Binder variants against Clostridial alkaline shock protein 23

The target was alkaline shock protein 23, from Clostridia.

Target sequence: MGEGREYVSRPDEMGNIHISEDVMAVIAAAAALEVEGVGSLAANLGNDLVEMLGGKKNLAKGVRVSSNEDGSLTVDVGILVKYGYTIPEVAAKVQDAVFSSLENTSGLTPACVNVNVSGITFDRDAKRPQ

Starting binder: SMPYFSAIIAPTRVEIEFRFEKAFIILDLRKPKLDKERARKYIIRVYPLILDLLKILIKNEDDPEVKRELEAIYREVARLLKEAQ

A model of the two together, with the target as the first chain:
């Protein structure tokens, strides 16, 4: 038995691909971070303690993938939006990007993608390498 | 821990597996009647998924030994996919 839960893709003609929820979360997180206006992923959706103890970057930070009783997926994404961007527009683009990425990768569409905006990031101060 | 990739494509069994930490992608067919055309279709179906995940893992891996192994798997999976296409 693998660690974490799995999602099973059921294509019509070629059998079942078993994909861990962790793979789905990592892919969704990467898709969200590529959306213009997303400053970072927010970890307020709960973190896996085991990954925190490992001391490595959590590539699924801010993303939770859950299986519903009917076998469909719910994806929850927490983000911080960059200053100067319209929050509802960024959230909608994140929702679309996550739907598209998971469909293209797994061949299945989640039942829903929920985007939670926890706040705004600022990049106008001179904290970047000068 | 180190990443793991294995592919067994035989007349009676198809097993394709990638694992790294909690992440896995597995295809395990119980009763294939395999010929070259079906074997090629399974490779074309599964290997792009593994490559997409590997791109993300490689970009974010800080341990150089683990990164080299991920890159080695990426090159092998990509080569096999190209041969199947």
């Amino acid at each position: 038995m693998g660690e974490g839960r799995e999602y099973v893709s059921r294509p019509d003609e070629m059998g079942n691909i078993h994909i861990s929820e962790d793979v789905m979360a990592v892919i969704a997180a990467a898709a969200a971070l590529e959306v213009e206006g997303v400053g970072s992923l927010a970890a307020n959706l709960g973190n896996d303690l085991v990954e925190m103890l490992g001391g490595k970057k959590n590539l699924a930070k801010g993303v939770r993938v859950s299986s519903n009783e009917d076998g469909s997926l719910t994806v929850d994404v927490g983000i911080l939006v960059k200053y100067g961007y319209t929050i509802p527009e960024v959230a909608a683009k994140v929702q679309d990007a996550v739907f598209s990425s998971l469909e293209n990768t797994s061949g299945l569409t989640p039942a829903c993608v929920n985007v939670n905006v926890s706040g705004i990031t600022f990049d106008r101060d001179a904290k970047r390498p000068q | 821990s180190m990443p793991y990739f294995s592919a067994i494509i035989a007349p009676t069994r198809v097993e394709i597996e990638f694992r790294f930490e909690k992440a896995f992608i597995i295809l395990d067919l119980r009763k294939p009647k395999l010929d070259k055309e079906r074997a090629r279709k399974y490779i074309i179906r599964v290997y792009p998924l593994i490559l997409d995940l590997l791109k993300i893992l490689i970009k974010n891996e800080d341990d150089p030994e683990v990164k080299r192994e991920l890159e080695a798997i990426y090159r092998e999976v990509a080569r096999l996919l190209k041969e199947a296409q």

All structures and binding outcomes here came from a model, and none was measured.

Trial 1. L57→W enlarged a residue in the binder's first helix that only grazed target L59. Under this edit, predicted affinity went up, and the variant became the reference. W57 rested against L59, while binder D28 and R30 gained backbone hydrogen bonds with target N16 and M14. Either the larger side chain or that distant strand pairing may have helped.

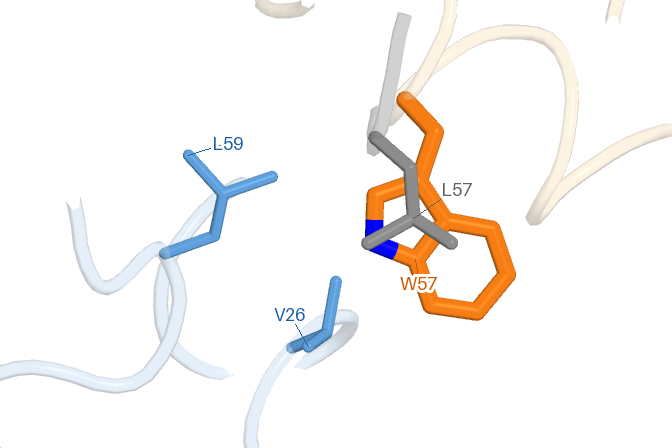
L57→W beside target V26 and L59, with the old side chain gray, the new one orange and target residues blue. Throughout, dashed lines are the polar contacts of just the one model drawn; the text counts only contacts that most of the models share.

Trial 2. D62→L replaced a binder loop aspartate that brushed target K57. After the edit, the binder was predicted to bind far more loosely. L62 made no lasting contact, and binder F24 and I25 lost packing against target E6, H18 and V23. Removing a negative charge near a lysine may have cost some attraction, though that hardly explains so large a drop.

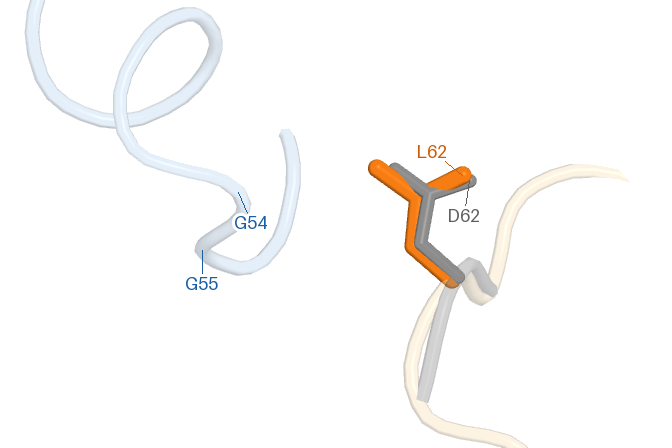
D62→L near target G54 and G55, with the old binder laid onto the new pose.

Trial 3. K31→F came with Y42→H. Binder K31 lay against target E13 and M14, while Y42 touched P11, D12 and M14 and hydrogen-bonded to the first two. Modelled binding was worse than that of the reference. F31 kept only M14, and H42 only D12. Histidine was perhaps too short to span this target loop, but the lost lysine could also have mattered.

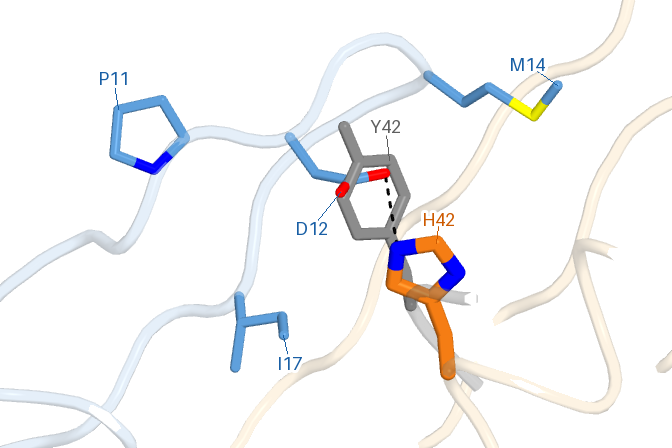
Y42→H with target P11, D12, M14 and I17.

Trial 4. L27→V shortened a binder strand residue that sat on target I17, and R38→W replaced a helix arginine salt-bridged to target D12 and E13. For this variant, the computed interface bound much worse. The model could not place the binder reliably. Losing the charge that matched two acidic residues is a plausible cause, although the edits were not separated.

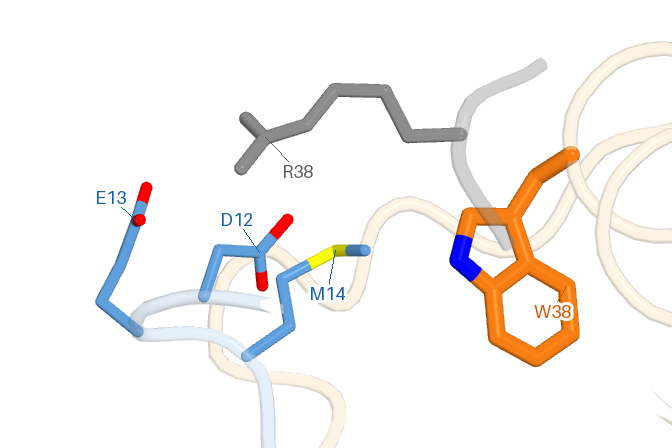
R38→W overlaid on the reference pose, near target D12, E13 and M14.

Trial 5. R45→L changed a binder helix residue that hydrogen-bonded to target S9. Honestly, the mutant looked like a big step backward in the prediction. No dependable binding arrangement emerged. Leucine cannot make that hydrogen bond, but its branched shape may just as well have been the problem.

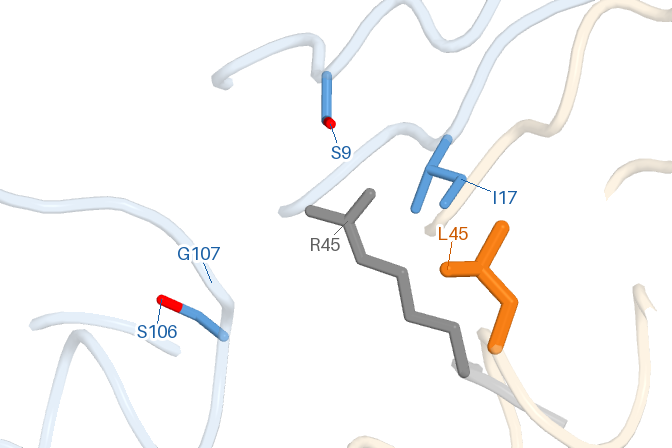
R45→L overlaid on the reference pose, near target S9, I17 and S106.

Trial 6. I26→L was paired with L53→R. Binder I26 touched target H18 and paired with its backbone, and helix residue L53 covered target V23, V26 and I27. Under these edits, predicted affinity fell sharply. The binder's position became uncertain, probably because arginine put a charge against a hydrophobic patch, though I26→L may have contributed.

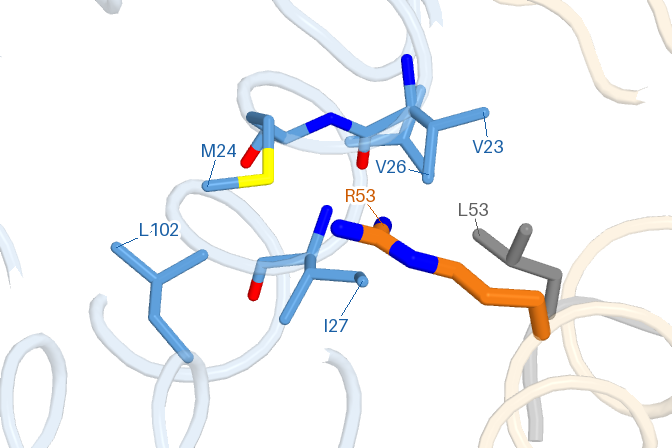
L53→R overlaid on the reference pose, facing target V23, V26 and I27.

Trial 7. K36→P changed a binder helix residue with no regular target contact, and W57→L removed the tryptophan resting on target L59. After both, the binder was expected to bind more loosely. L57 scarcely reached L59, and binder R30 lost its backbone bond to target M14. Proline may have disturbed the helix, or the smaller side chain at 57 may have been responsible.

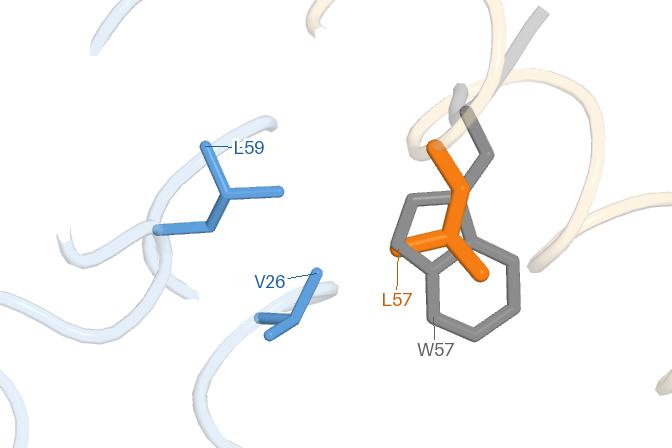
W57→L beside target V26 and L59.

Trial 8. L27→W and L29→N altered two binder strand leucines, the first touching target I17 and the second M14 and G15. Predicted binding was far worse than that of the reference. There was no trustworthy complex to inspect. Crowding at 27 and lost hydrophobic surface at 29 are both reasonable suspects.

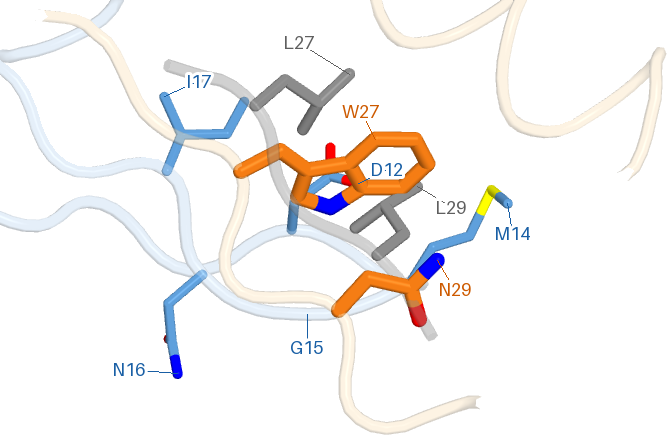
L27→W and L29→N with target M14, G15, N16 and I17.

Trial 9. M2→L and K22→R changed two binder loop residues. M2 had no consistent contact, and K22 skimmed target S20 and D22. For this variant, the modelled interface bound worse. R22 formed a salt bridge with D22, but binder D28 lost its backbone bond to target N16, and binder I26 and L29 lost packing. The new charge pair apparently did not make up for the loosened strand.

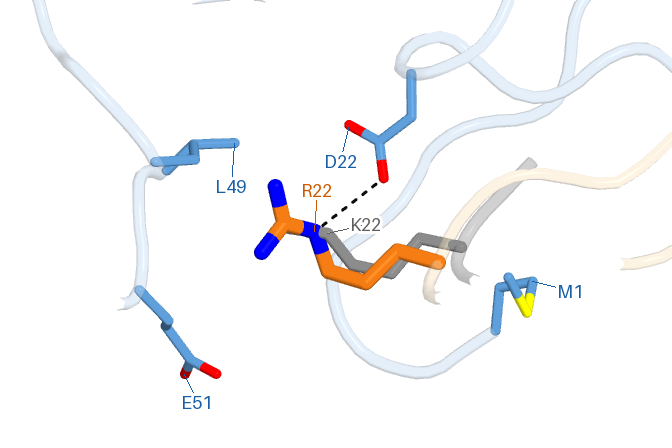
K22→R with target D22 and E51.

Trial 10. E21→W and K22→Q replaced neighboring binder loop residues that lightly touched the target, E21 at K56 and K22 at S20 and D22. Frankly, the prediction made this mutant look like a major setback. The model settled on no clear placement. Each original charge sat near an opposite one on the target, so those attractions may have mattered despite the light contact.

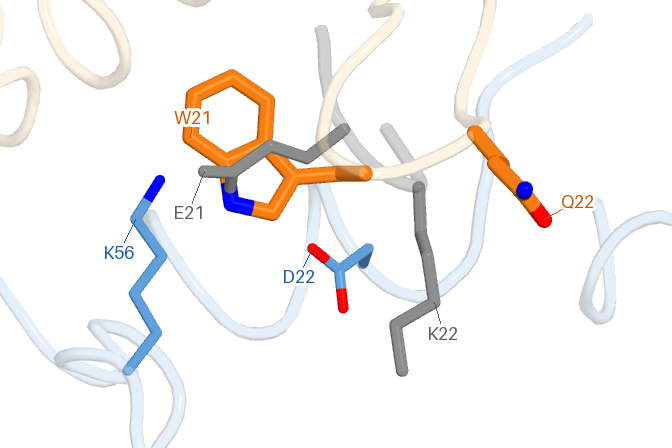
E21→W and K22→Q overlaid on the reference pose, near target D22 and K56.

Trial 11. K31→I and D35→M made a binder loop more hydrophobic. K31 had lain against target E13 and M14, and D35 had just reached M14. Under these edits, computed affinity dropped steeply. No convincing docked structure resulted. As in trial 3, a lysine was lost beside an acidic stretch of the target, which may have hurt, but neither trial isolated it.

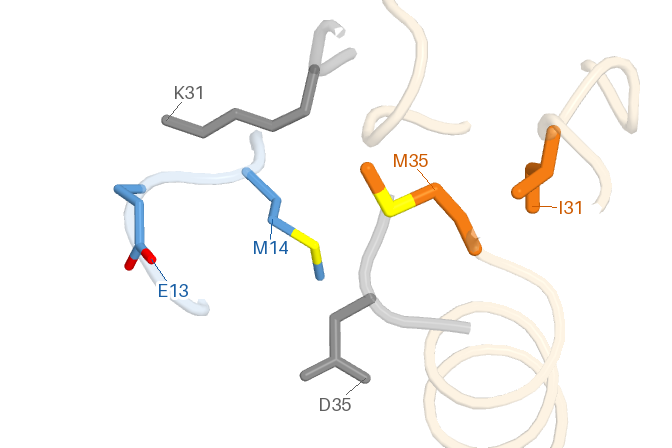
K31→I and D35→M overlaid on the reference pose, near target E13 and M14.

Trial 12. F24→Y and I25→Q added polar groups to the binder strand. F24 touched target E6, H18 and S20 and shared backbone bonding with S20, while I25 met target V23. After the edits, the binder was predicted to hold on much more weakly. Its location was unresolved. Glutamine seems a poor partner for valine, though the added hydroxyl at 24 cannot be cleared.

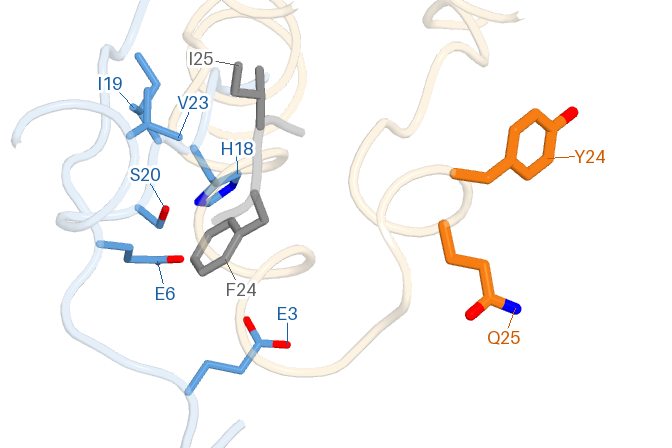
F24→Y and I25→Q overlaid on the reference pose, with target E6, H18, S20 and V23.

Trial 13. R45→F put an aromatic ring in place of the binder arginine bonded to target S9. Predicted binding was on par with that of the reference, which stayed unchanged. F45 nestled against target R10, I19 and S106, while binder V46 lost contact with target I17. The new packing may have offset the losses. Evidently the S9 bond was dispensable, so its absence alone could not explain trial 5.

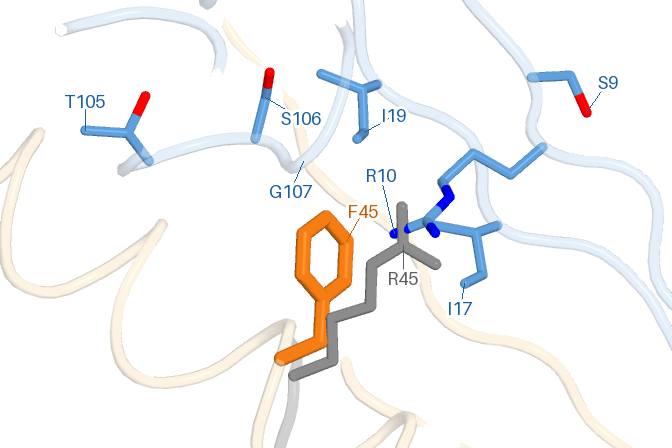
R45→F among target S9, R10, I19 and S106.

Trial 14. R45→H and D52→A changed two binder helix residues, the arginine bonded to target S9 and an aspartate lying on target T105. For this variant, the modelled interface bound better, and both edits entered the reference. H45 touched target S106 and hydrogen-bonded to its backbone, and A52 kept the T105 contact. A compact polar ring may have suited the site, or removing the charge beside T105 may have helped.

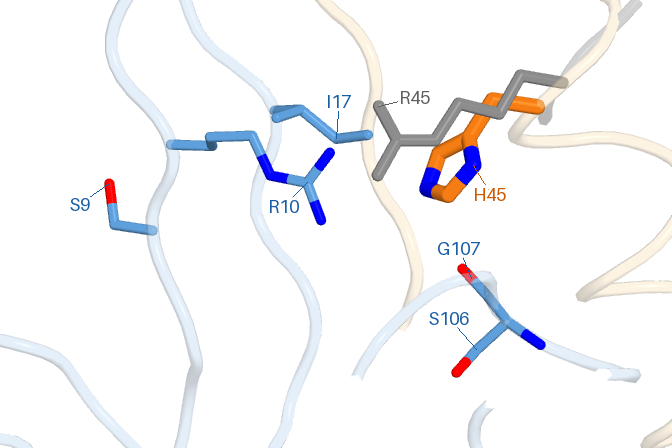
R45→H among target S9, R10, I17 and S106.

Trial 15. D28→E lengthened a binder strand residue whose backbone paired with target N16, and W57→L shrank the side chain on target L59. Honestly, this mutant looked like an improvement in the model, and it became the reference. E28 kept the pairing, and L57 made only glancing contact. Binder Y42 and H45 gained contacts with target R10, although H45 lost its bond to S106. That shift may explain the gain, since contacts at the edited sites did not. Tryptophan at 57 was not required in this background.

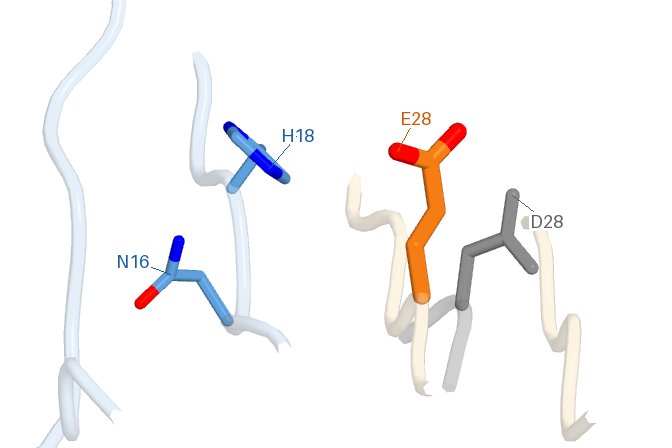
D28→E beside target N16 and H18.

Trial 16. L34→I came with H45→F. Binder loop residue L34 touched target M14, and H45 lay against target R10 and I17. Under these edits, predicted affinity went down a long way. F45 kept both partners, but I34 lost M14, binder R30 lost its backbone bond to M14, and binder R38 lost its salt bridge to target D12. Since phenylalanine was tolerated in trial 13, suspicion falls on isoleucine, although the background differed.

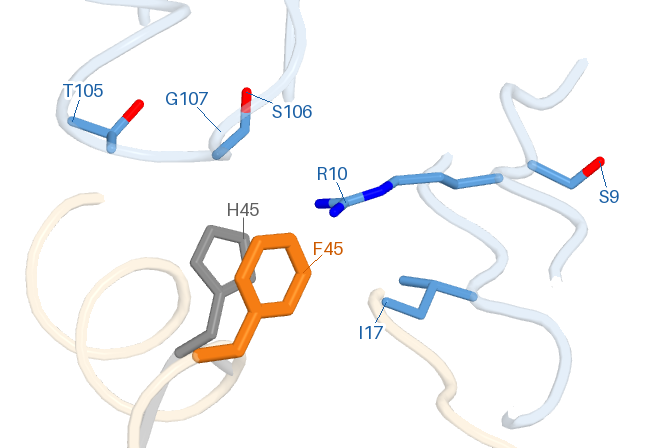
H45→F among target R10, I17, T105 and S106.

Trial 17. H45→Y alone replaced the binder histidine resting on target R10 and I17. After the edit, the binder was expected to bind far more loosely. Y45 touched target M14 and I17, while binder K31 and L34 both lost M14. The longer ring may have intruded on their hold on the target loop.

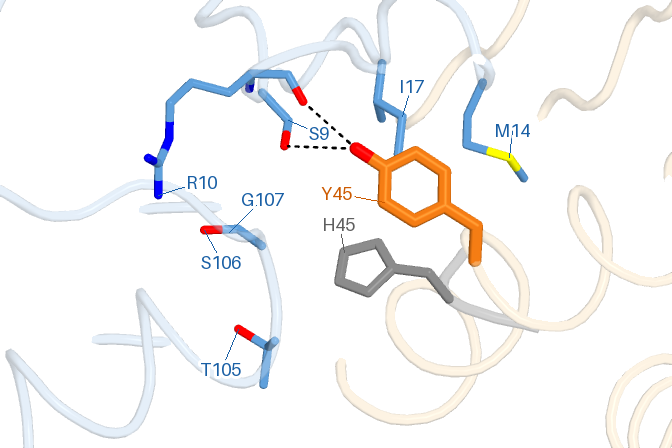
H45→Y among target R10, M14, I17 and S106.

The best design was the trial 15 variant, which differed from the start by D28→E, R45→H and D52→A and was predicted to bind far better than the starting binder.

Final binder: SMPYFSAIIAPTRVEIEFRFEKAFIILELRKPKLDKERARKYIIHVYPLILALLKILIKNEDDPEVKRELEAIYREVARLLKEAQ

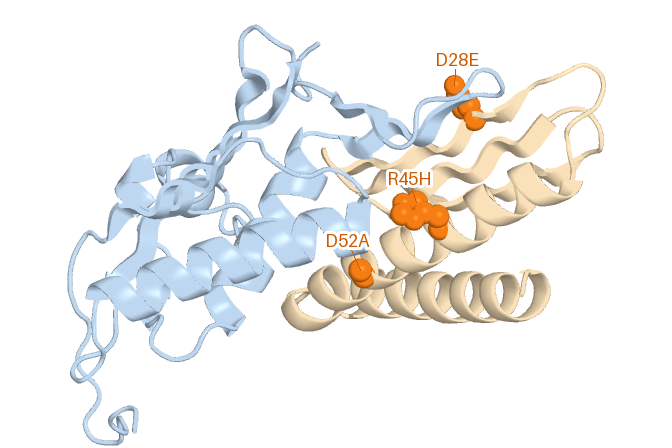
The final complex, with the target pale blue, the binder pale orange and side chains that differ from the start as orange spheres.

For this target, the predictions favored a binder strand whose backbone at 24, 26, 28 and 30 paired with target S20, H18, N16 and M14, supported by hydrophobic F24, I25, L27 and L29. Along the binder helix they favored nonpolar side chains, with V46 on target I17, L49 on I19, T105 and S106, and L53 and I56 over V23, V26, I27 and A30. The target's R10 to M14 loop was held by positive charges at binder 31 and 38, leucine at 34 and a hydrogen-bonding tyrosine at 42. Binder E21 and K22 complemented target K56 and D22.

The best predictions had histidine at binder 45, alanine at 52 and glutamate at 28, each introduced alongside another edit, while the value of tryptophan at 57 seemed to depend on context. The predictions disfavored leucine or tyrosine at 45 and leucine at 62. On the less certain evidence of paired edits, they also argued against polar residues at 25, 29 and 53, resizing L27, and removing the binder charges that faced opposite ones on the target.